Designing a minibinder against an alphaproteobacterial thioesterase

The surface this binder covers is a stretch of β-sheet and the loops beside it, where hydrophobic side chains lie among lysines, asparagines and other polar groups. It belongs to a thioesterase from Alphaproteobacteria, and the binder is a helical protein of 73 residues.

The target sequence, possibly a single domain: MTLNIKKAGLEMVERANSSEKQVFGSFYLSRLLGLNISFKNNKCFVAFNSIPTLFNPQGTLHGGIISTLMDISMGHLFEKEQLAGTTIELKTNFLLPIRTEKIICEGSYIKKGKTISVMEAKLYRNDKKLAAYSTSTWKVFEKN

The starting binder: SEMSEEEWIDILLDAALSKLEDPEDREEAKDILKYMYEDLGEEKFIEVAEEQAKDPKHKELVELMKEVAEEMQ

Modelled complex:
């Protein structure tokens, strides 16, 4: 492996430290991971560049990172509604391995309720195939 | 199921446009466009930039795409 994992890790921290923002769309974790978050057609999209620094020991993107991306894509839907939410349940099915490649995750509502919402996320590899699928349940609040 | 190449491109363009709404995020928008250049290659990237140039609201995006194309050559 020719990638310098330590150098890439330092670059991630430098990117995270480049701003003091802690808001939807730009918060420390999103900058640390290098996430690009956008909205289209009532869906949230998270674009992410998978690198070996974030792999499990078997050489594919860590399932915990995958679940984090999917949670972020679903949770950001509340920002567009001027709402807040807290995760009650998150389930992820890991369908295909992800290596060093670009990915896009999309989050959307299954059921938009006043106090409980149900959401899903789909994560696609650079070859455009579905690599992970999530559902989640959220407690909904009005944003103060 | 699969995401189409057209949809993939549109999502990245929308992400870059969203970042350009805040001048402090210009470098992040540029990083998105560098991803696109690496994925599509120069010829297709220039085609996408030319299509975006048809919308005057995308002037800054197109200028940034030109910068990326020059830097990545």
């Amino acid at each position: 492996m020719t990638l310098n994992i330590k150098k890439a890790g330092l670059e991630m921290v430098e990117r995270a430290n480049s701003s003091e923002k802690q808001v939807f769309g730009s918060f420390y974790l999103s900058r640390l991971l290098g996430l690009n978050i956008s909205f289209k057609n009532n869906k949230c999209f998270v674009a992410f560049n998978s690198i070996p620094t974030l792999f499990n020991p078997q050489g594919t993107l860590h399932g915990g990172i995958i679940s984090t991306l999917m949670d972020i894509s679903m949770g950001h839907l509340f920002e567009k509604e001027q709402l807040a939410g807290t995760t009650i349940e998150l389930k992820t099915n890991f369908l295909l391995p992800i290596r060093t490649e670009k990915i896009i995750c999309e989050g959307s509502y299954i059921k938009k309720g006043k106090t409980i919402s149900v959401m899903e996320a789909k994560l696609y590899r650079n070859d455009k195939k579905l690599a992970a699928y999530s559902t989640s349940t959220w407690k909904v609040f009005e944003k103060n | 199921s699969e995401m189409s190449e057209e949809e993939w491109i549109d999502i990245l363009l929308d992400a870059a446009l969203s970042k350009l709404e805040d001048p402090e995020d210009r470098e992040e928008a540029k990083d998105i466009l560098k991803y696109m250049y690496e994925d599509l290659g120069e010829e297709k990237f220039i085609e996408v930039a030319e299509e975006q140039a048809k919308d005057p609201k995308h002037k800054e995006l197109v200028e940034l795409m030109k910068e990326v194309a020059e830097e990545m050559q």

Every structure and effect on binding here is a computed estimate, presumably reasonable but never measured. Each candidate is made from, and compared with, the best design so far, which we call the template. Mutations are always in the binder.

1. Is predicted binding diminished by E to D at position 7 together with D to M at position 39? Yes, greatly. In the template, E7 on the first helix lies near the like-charged target E106, and D39 on the second helix hydrogen-bonds to target N126. The candidate cannot be placed reliably on the target, so we have no new contacts to read and cannot divide the blame.

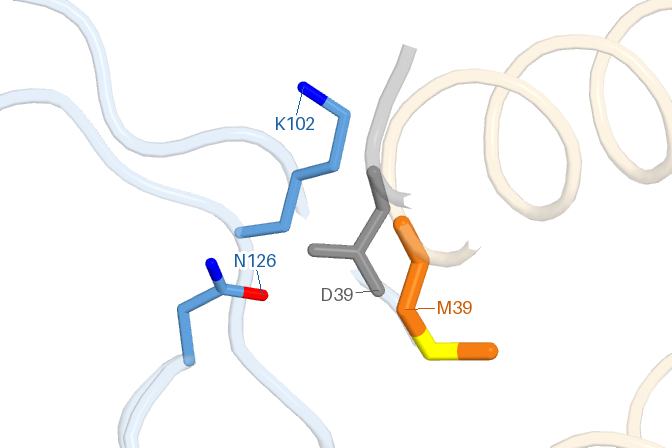
D to M at position 39 near target K102 and N126, with the old side chain gray, the new one orange and target residues blue. The close-ups each come from a single predicted structure, whose polar contacts are dashed; the description keeps to bonds found in a majority of the models.

2. If E to D at position 38 were made, would binding suffer in the model? No, it would hold about steady. This second-helix residue forms a salt bridge with target K102 at either length, perhaps because lysine is flexible enough to adjust. The template stays as it is.

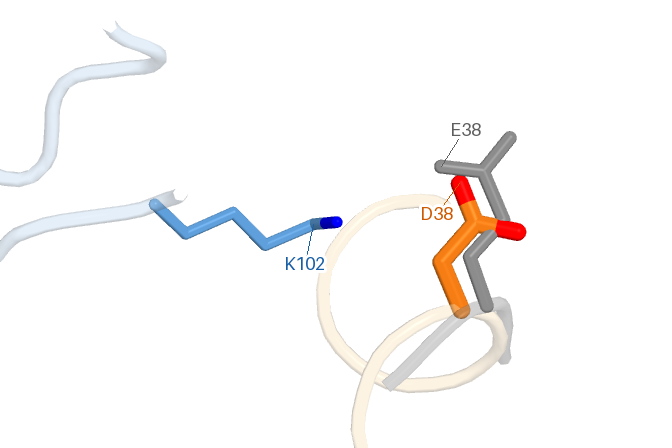
E to D at position 38, beside target K102.

3. Should we expect A to Q at position 15 to boost binding? Yes, a large boost is predicted. The alanine, on the first helix, only grazes target N36 and S38. Glutamine packs against both and hydrogen-bonds to S38 and to the backbone of target N36 and F45. Its amide can both donate and accept hydrogen bonds, which probably suits these polar strand positions. This candidate becomes the template.

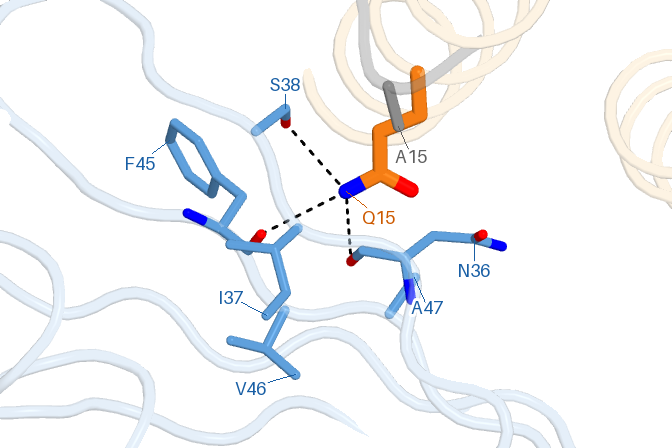
A to Q at position 15, with target N36, S38 and F45 among the residues drawn.

4. Is modelled binding diminished by E to Y at position 2 with L to I at position 12? Yes, sharply. In the opening loop, tyrosine rests on target K128 and K129 as glutamate did, though without the complementary charge. On the first helix, leucine touches target K102 and I104, while isoleucine reaches only I104. Binder D39 picks up a hydrogen bond to target N126, yet the pair loses, and either mutation could be responsible.

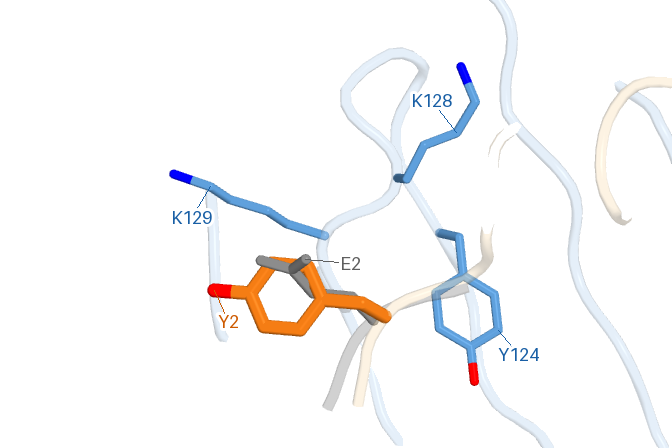
E to Y at position 2, near target Y124, K128 and K129.

5. If L to V at position 12 were made alone, would predicted binding suffer? Yes, severely. Where leucine lay against target K102 and I104, the valine candidate finds no dependable binding position. Valine and isoleucine both branch close to the backbone and suit helices less well, so leucine's shape may be what this spot needs.

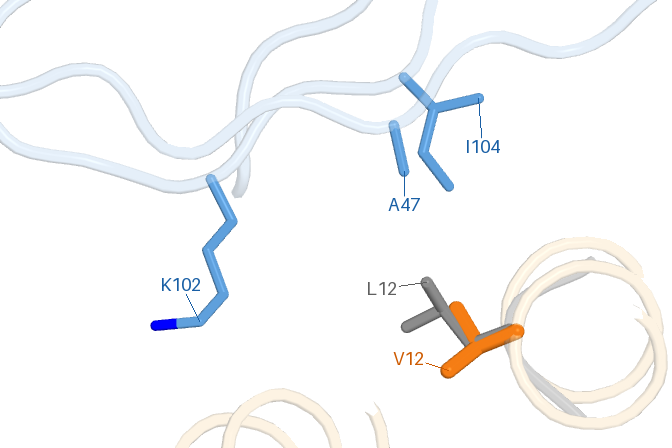
L to V at position 12, facing target A47, K102 and I104.

6. Should we expect a boost from D to T at position 14 with F to Y at position 45? Yes, a boost is likely. In the template, D14 on the first helix has no lasting target contact, and threonine merely brushes target S38 and K40. The binder's position 45, on the third helix, makes no consistent contact with either ring. Binder D39 gains a hydrogen bond to target N126, but so it did in candidate 4, and the contacts explain little. Both mutations enter the template, with the credit unassigned.

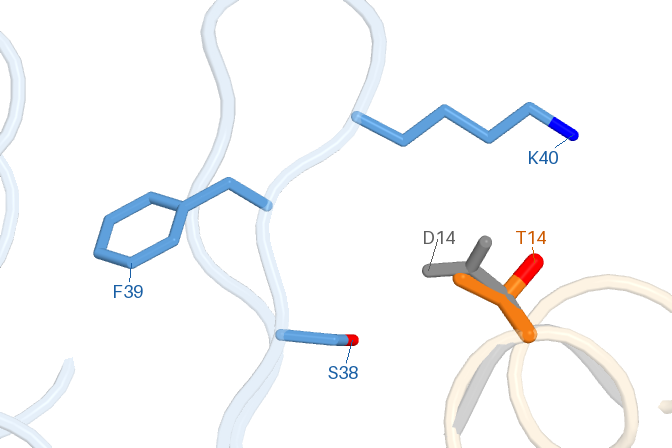
D to T at position 14, near target S38, F39 and K40.

7. Is computed binding diminished in the variant with D to L at position 39? Yes, by a wide margin. The template's aspartate hydrogen-bonds to target N126 and forms a salt bridge with K128. Leucine can do neither and makes only glancing contact with K128, which suggests that this loop wants a polar or charged partner.

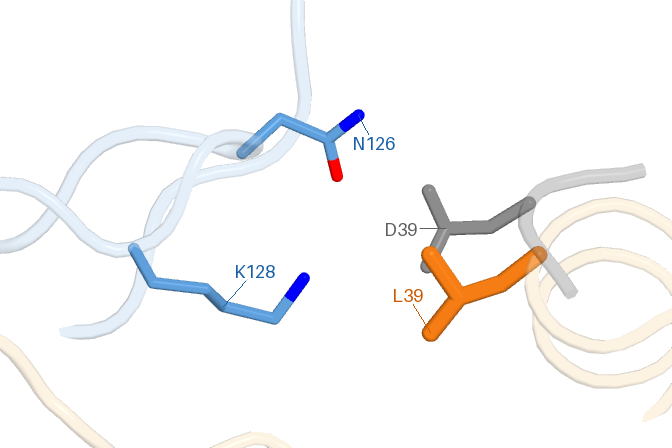
D to L at position 39, beside target N126 and K128.

8. If W to Q at position 8 and I to L at position 32 were made, would binding suffer? Yes, a heavy loss is predicted. W8, on the first helix, lies against target K102, I103, I104, Y124, R125, N126 and K128, while I32, on the second, hardly reaches N36. The candidate has no trustworthy placement. Losing the broad tryptophan ring is the natural suspect, but neither mutation is tested alone.

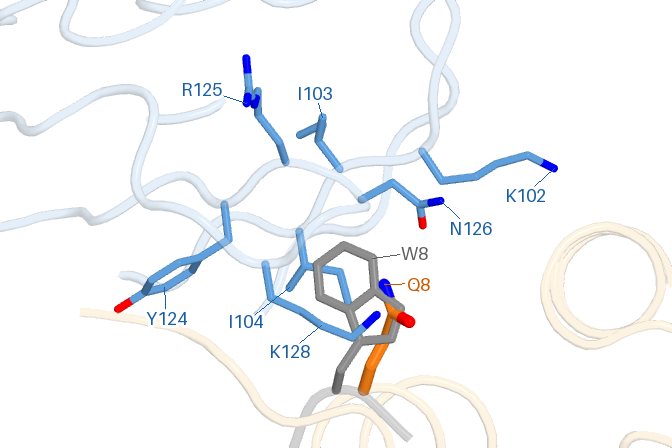
W to Q at position 8, amid target K102 to I104, Y124 to N126, and K128.

9. Should we expect I to V at position 11 to boost binding? Yes, the prediction improves. Both side chains pack from the first helix onto target F45 and I104, so the contacts do not say why. Perhaps one carbon fewer lets the helix settle more comfortably on this hydrophobic patch. Valine joins the template.

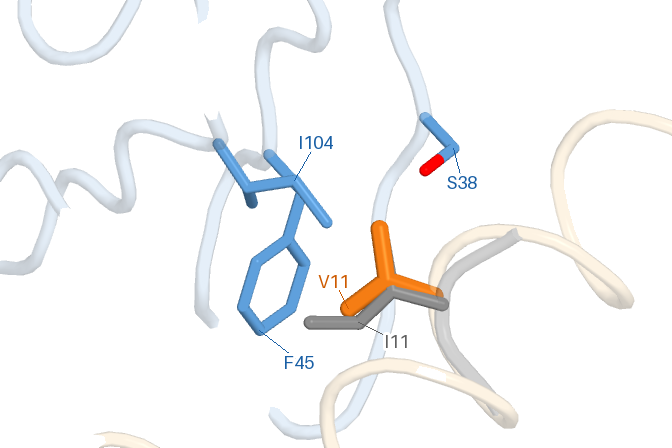
I to V at position 11, near target S38, F45 and I104.

10. Is predicted binding diminished by Q to E at position 15? Yes, steeply. Glutamate still leans on target N36, but the packing on S38 and all of glutamine's hydrogen bonds are gone. The two are nearly the same shape, so the likely difference is chemical: a charged carboxylate cannot donate hydrogen bonds to backbone carbonyls.

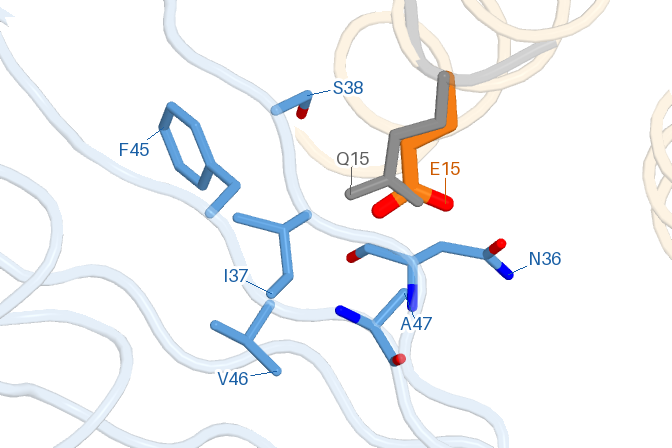
Q to E at position 15, with target N36 to S38 and F45 to A47.

11. If Y to M at position 35 were made, would modelled binding suffer? Yes, it would fall a long way. From the second helix, tyrosine packs on target K102 and hydrogen-bonds to N126, and methionine keeps only the packing. The neighbors shift too: binder I32 meets target N36, and binder E38 and D39 engage K102 while L12 leaves it. The ring and its hydroxyl may hold this region in a better arrangement.

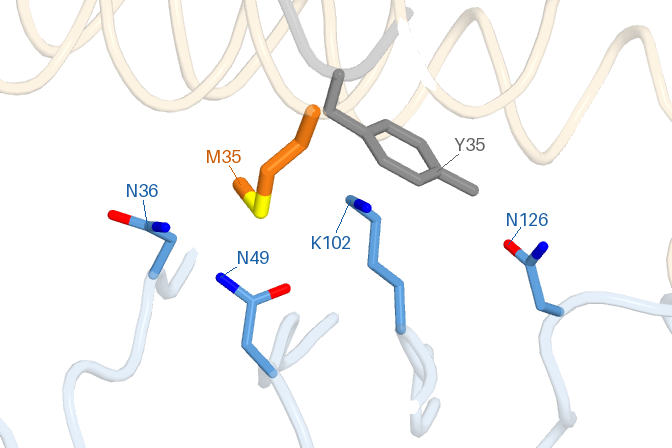
Y to M at position 35, among target N36, N49, K102 and N126.

12. Should we expect Q to P at position 15 to boost binding? No, expect a large decline, with no credible complex emerging. Proline cannot reproduce glutamine's hydrogen bonds to target N36, S38 and F45. It also lacks the backbone NH that a helix relies on, so it may distort the first helix.

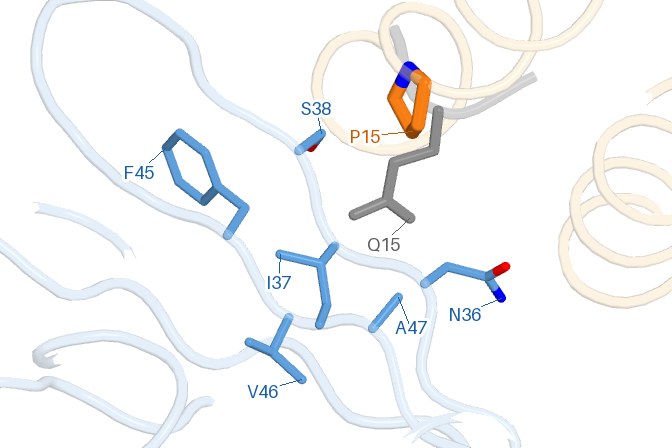
Q to P at position 15, opposite target N36, S38, F45 and their neighbors.

13. Is computed binding diminished by M to L at position 3? Yes, greatly. In the opening loop, both residues pack on target Y124 and make a backbone-to-backbone hydrogen bond with K128. Binder E7 even ceases to sit close to target E106. These contacts leave the loss unexplained, though methionine's unbranched chain may simply fit better.

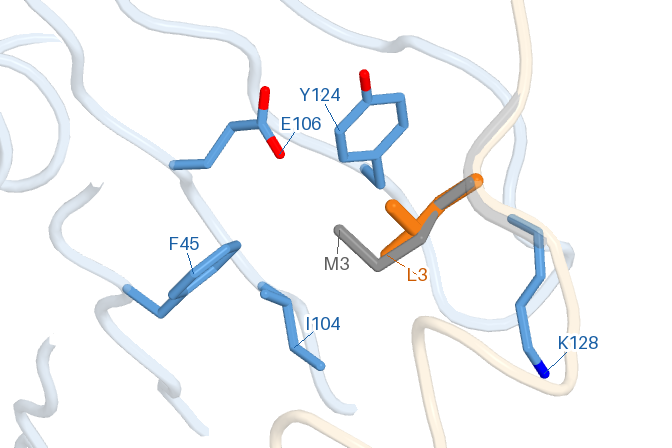
M to L at position 3, with target Y124 and K128 among the residues drawn.

14. If E to W at position 7 were made, would predicted binding suffer? Yes, it would. Tryptophan removes the like-charge pairing with target E106, hydrogen-bonds to it instead, and packs on F45, I104, E106 and Y124. That all looks attractive and does not account for the decline. A richer set of contacts need not make a better design.

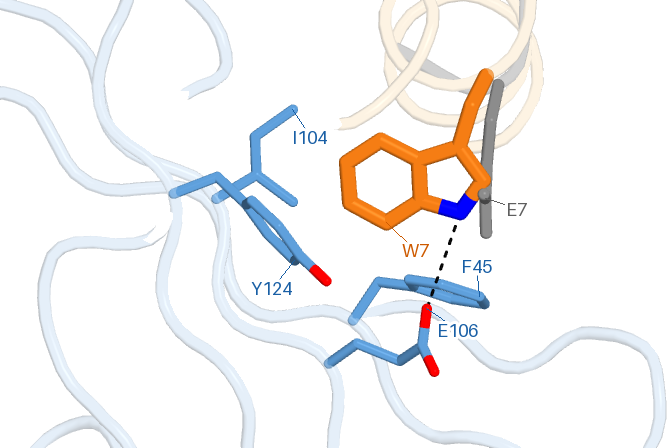
E to W at position 7, against target F45, I104, E106 and Y124.

15. Should we expect a boost from E to F at position 7? No, expect a steep decline. Phenylalanine also removes the charge near target E106, but it packs only on F45, and binder D10 loses its packing on target K40. Both aromatics fare worse than glutamate, so a bulky ring here may disturb the seating of the helix.

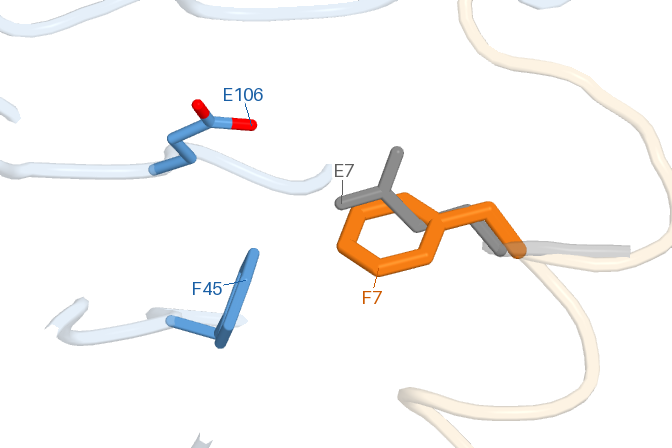
E to F at position 7, near target F45 and E106.

16. Is modelled binding diminished by S to T at position 1? No, it is essentially undiminished. Either residue hydrogen-bonds through its backbone to the backbone of target L130, so the extra methyl group probably matters little. The template keeps serine.

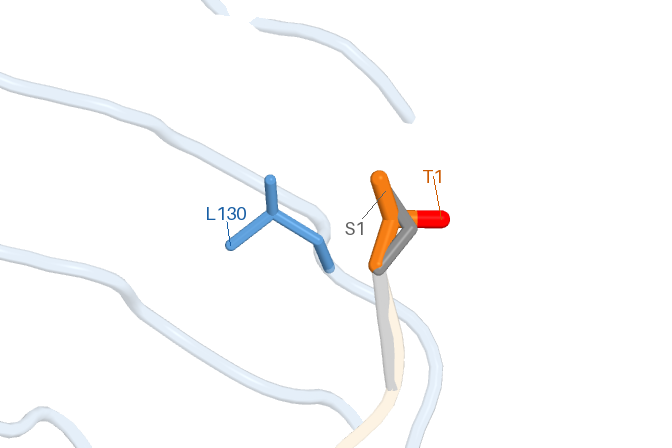
S to T at position 1, beside target L130.

17. If D to S at position 39 were made, would predicted binding suffer? Yes, substantially. Serine hydrogen-bonds to target N126 but gives up aspartate's salt bridge with K128. Meanwhile binder I32 gains packing on target N36, and binder L12 loses it on K102. Polarity alone seems insufficient: methionine, leucine and serine all lack the negative charge, and every candidate carrying one of them here falls far behind.

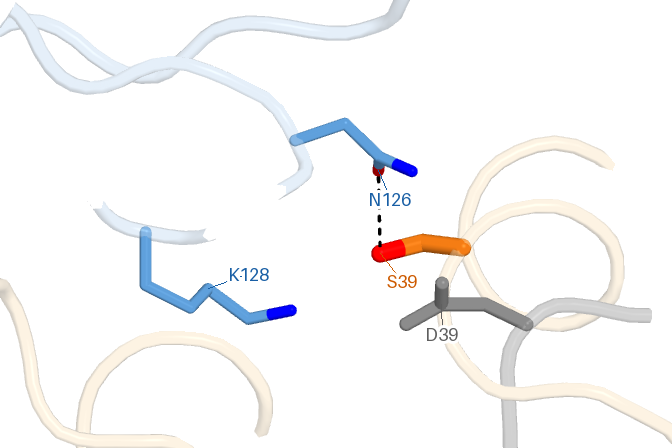
D to S at position 39, beside target N126 and K128.

The best design is therefore candidate 9, carrying V11, T14, Q15 and Y45. It is predicted to bind far better than the starting binder, and its interface is modelled with confidence.

Its sequence: SEMSEEEWIDVLLTQALSKLEDPEDREEAKDILKYMYEDLGEEKYIEVAEEQAKDPKHKELVELMKEVAEEMQ

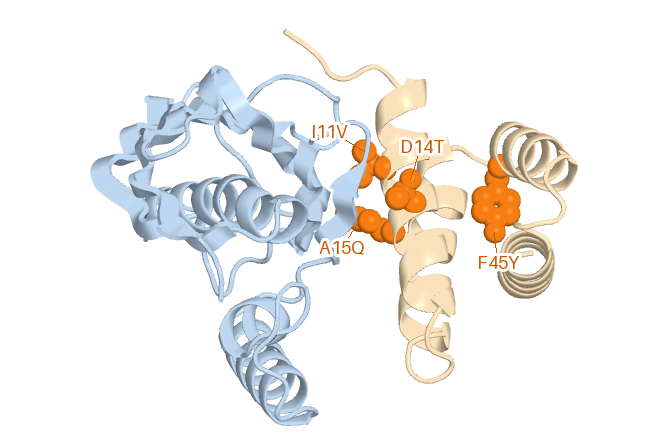
The final complex, with the target pale blue, the binder pale orange and the side chains that differ from the start as orange spheres.

What, then, does this target want? On the first helix, the predictions favor a neutral amide at position 15 to hydrogen-bond with target N36, S38 and F45, a compact valine at 11 over target F45 and I104, and leucine at 12 against target K102 and I104. Tryptophan at 8 has the broadest contact and looks worth keeping, although it is never changed alone. On the second helix, they favor tyrosine at 35 for target K102 and N126, and aspartate at 39 for target K128. The opening loop contributes backbone hydrogen bonds and does best with methionine at 3, on target Y124.

Conservative mutations at positions 1 and 38 appear tolerated, and T14 and Y45 are supported only as a pair. The predictions argue against glutamate or proline at 15, β-branched residues at 12, leucine at 3, methionine at 35 and uncharged residues at 39. They also disfavor aromatic rings at 7, however inviting it looks to remove the like charge beside target E106.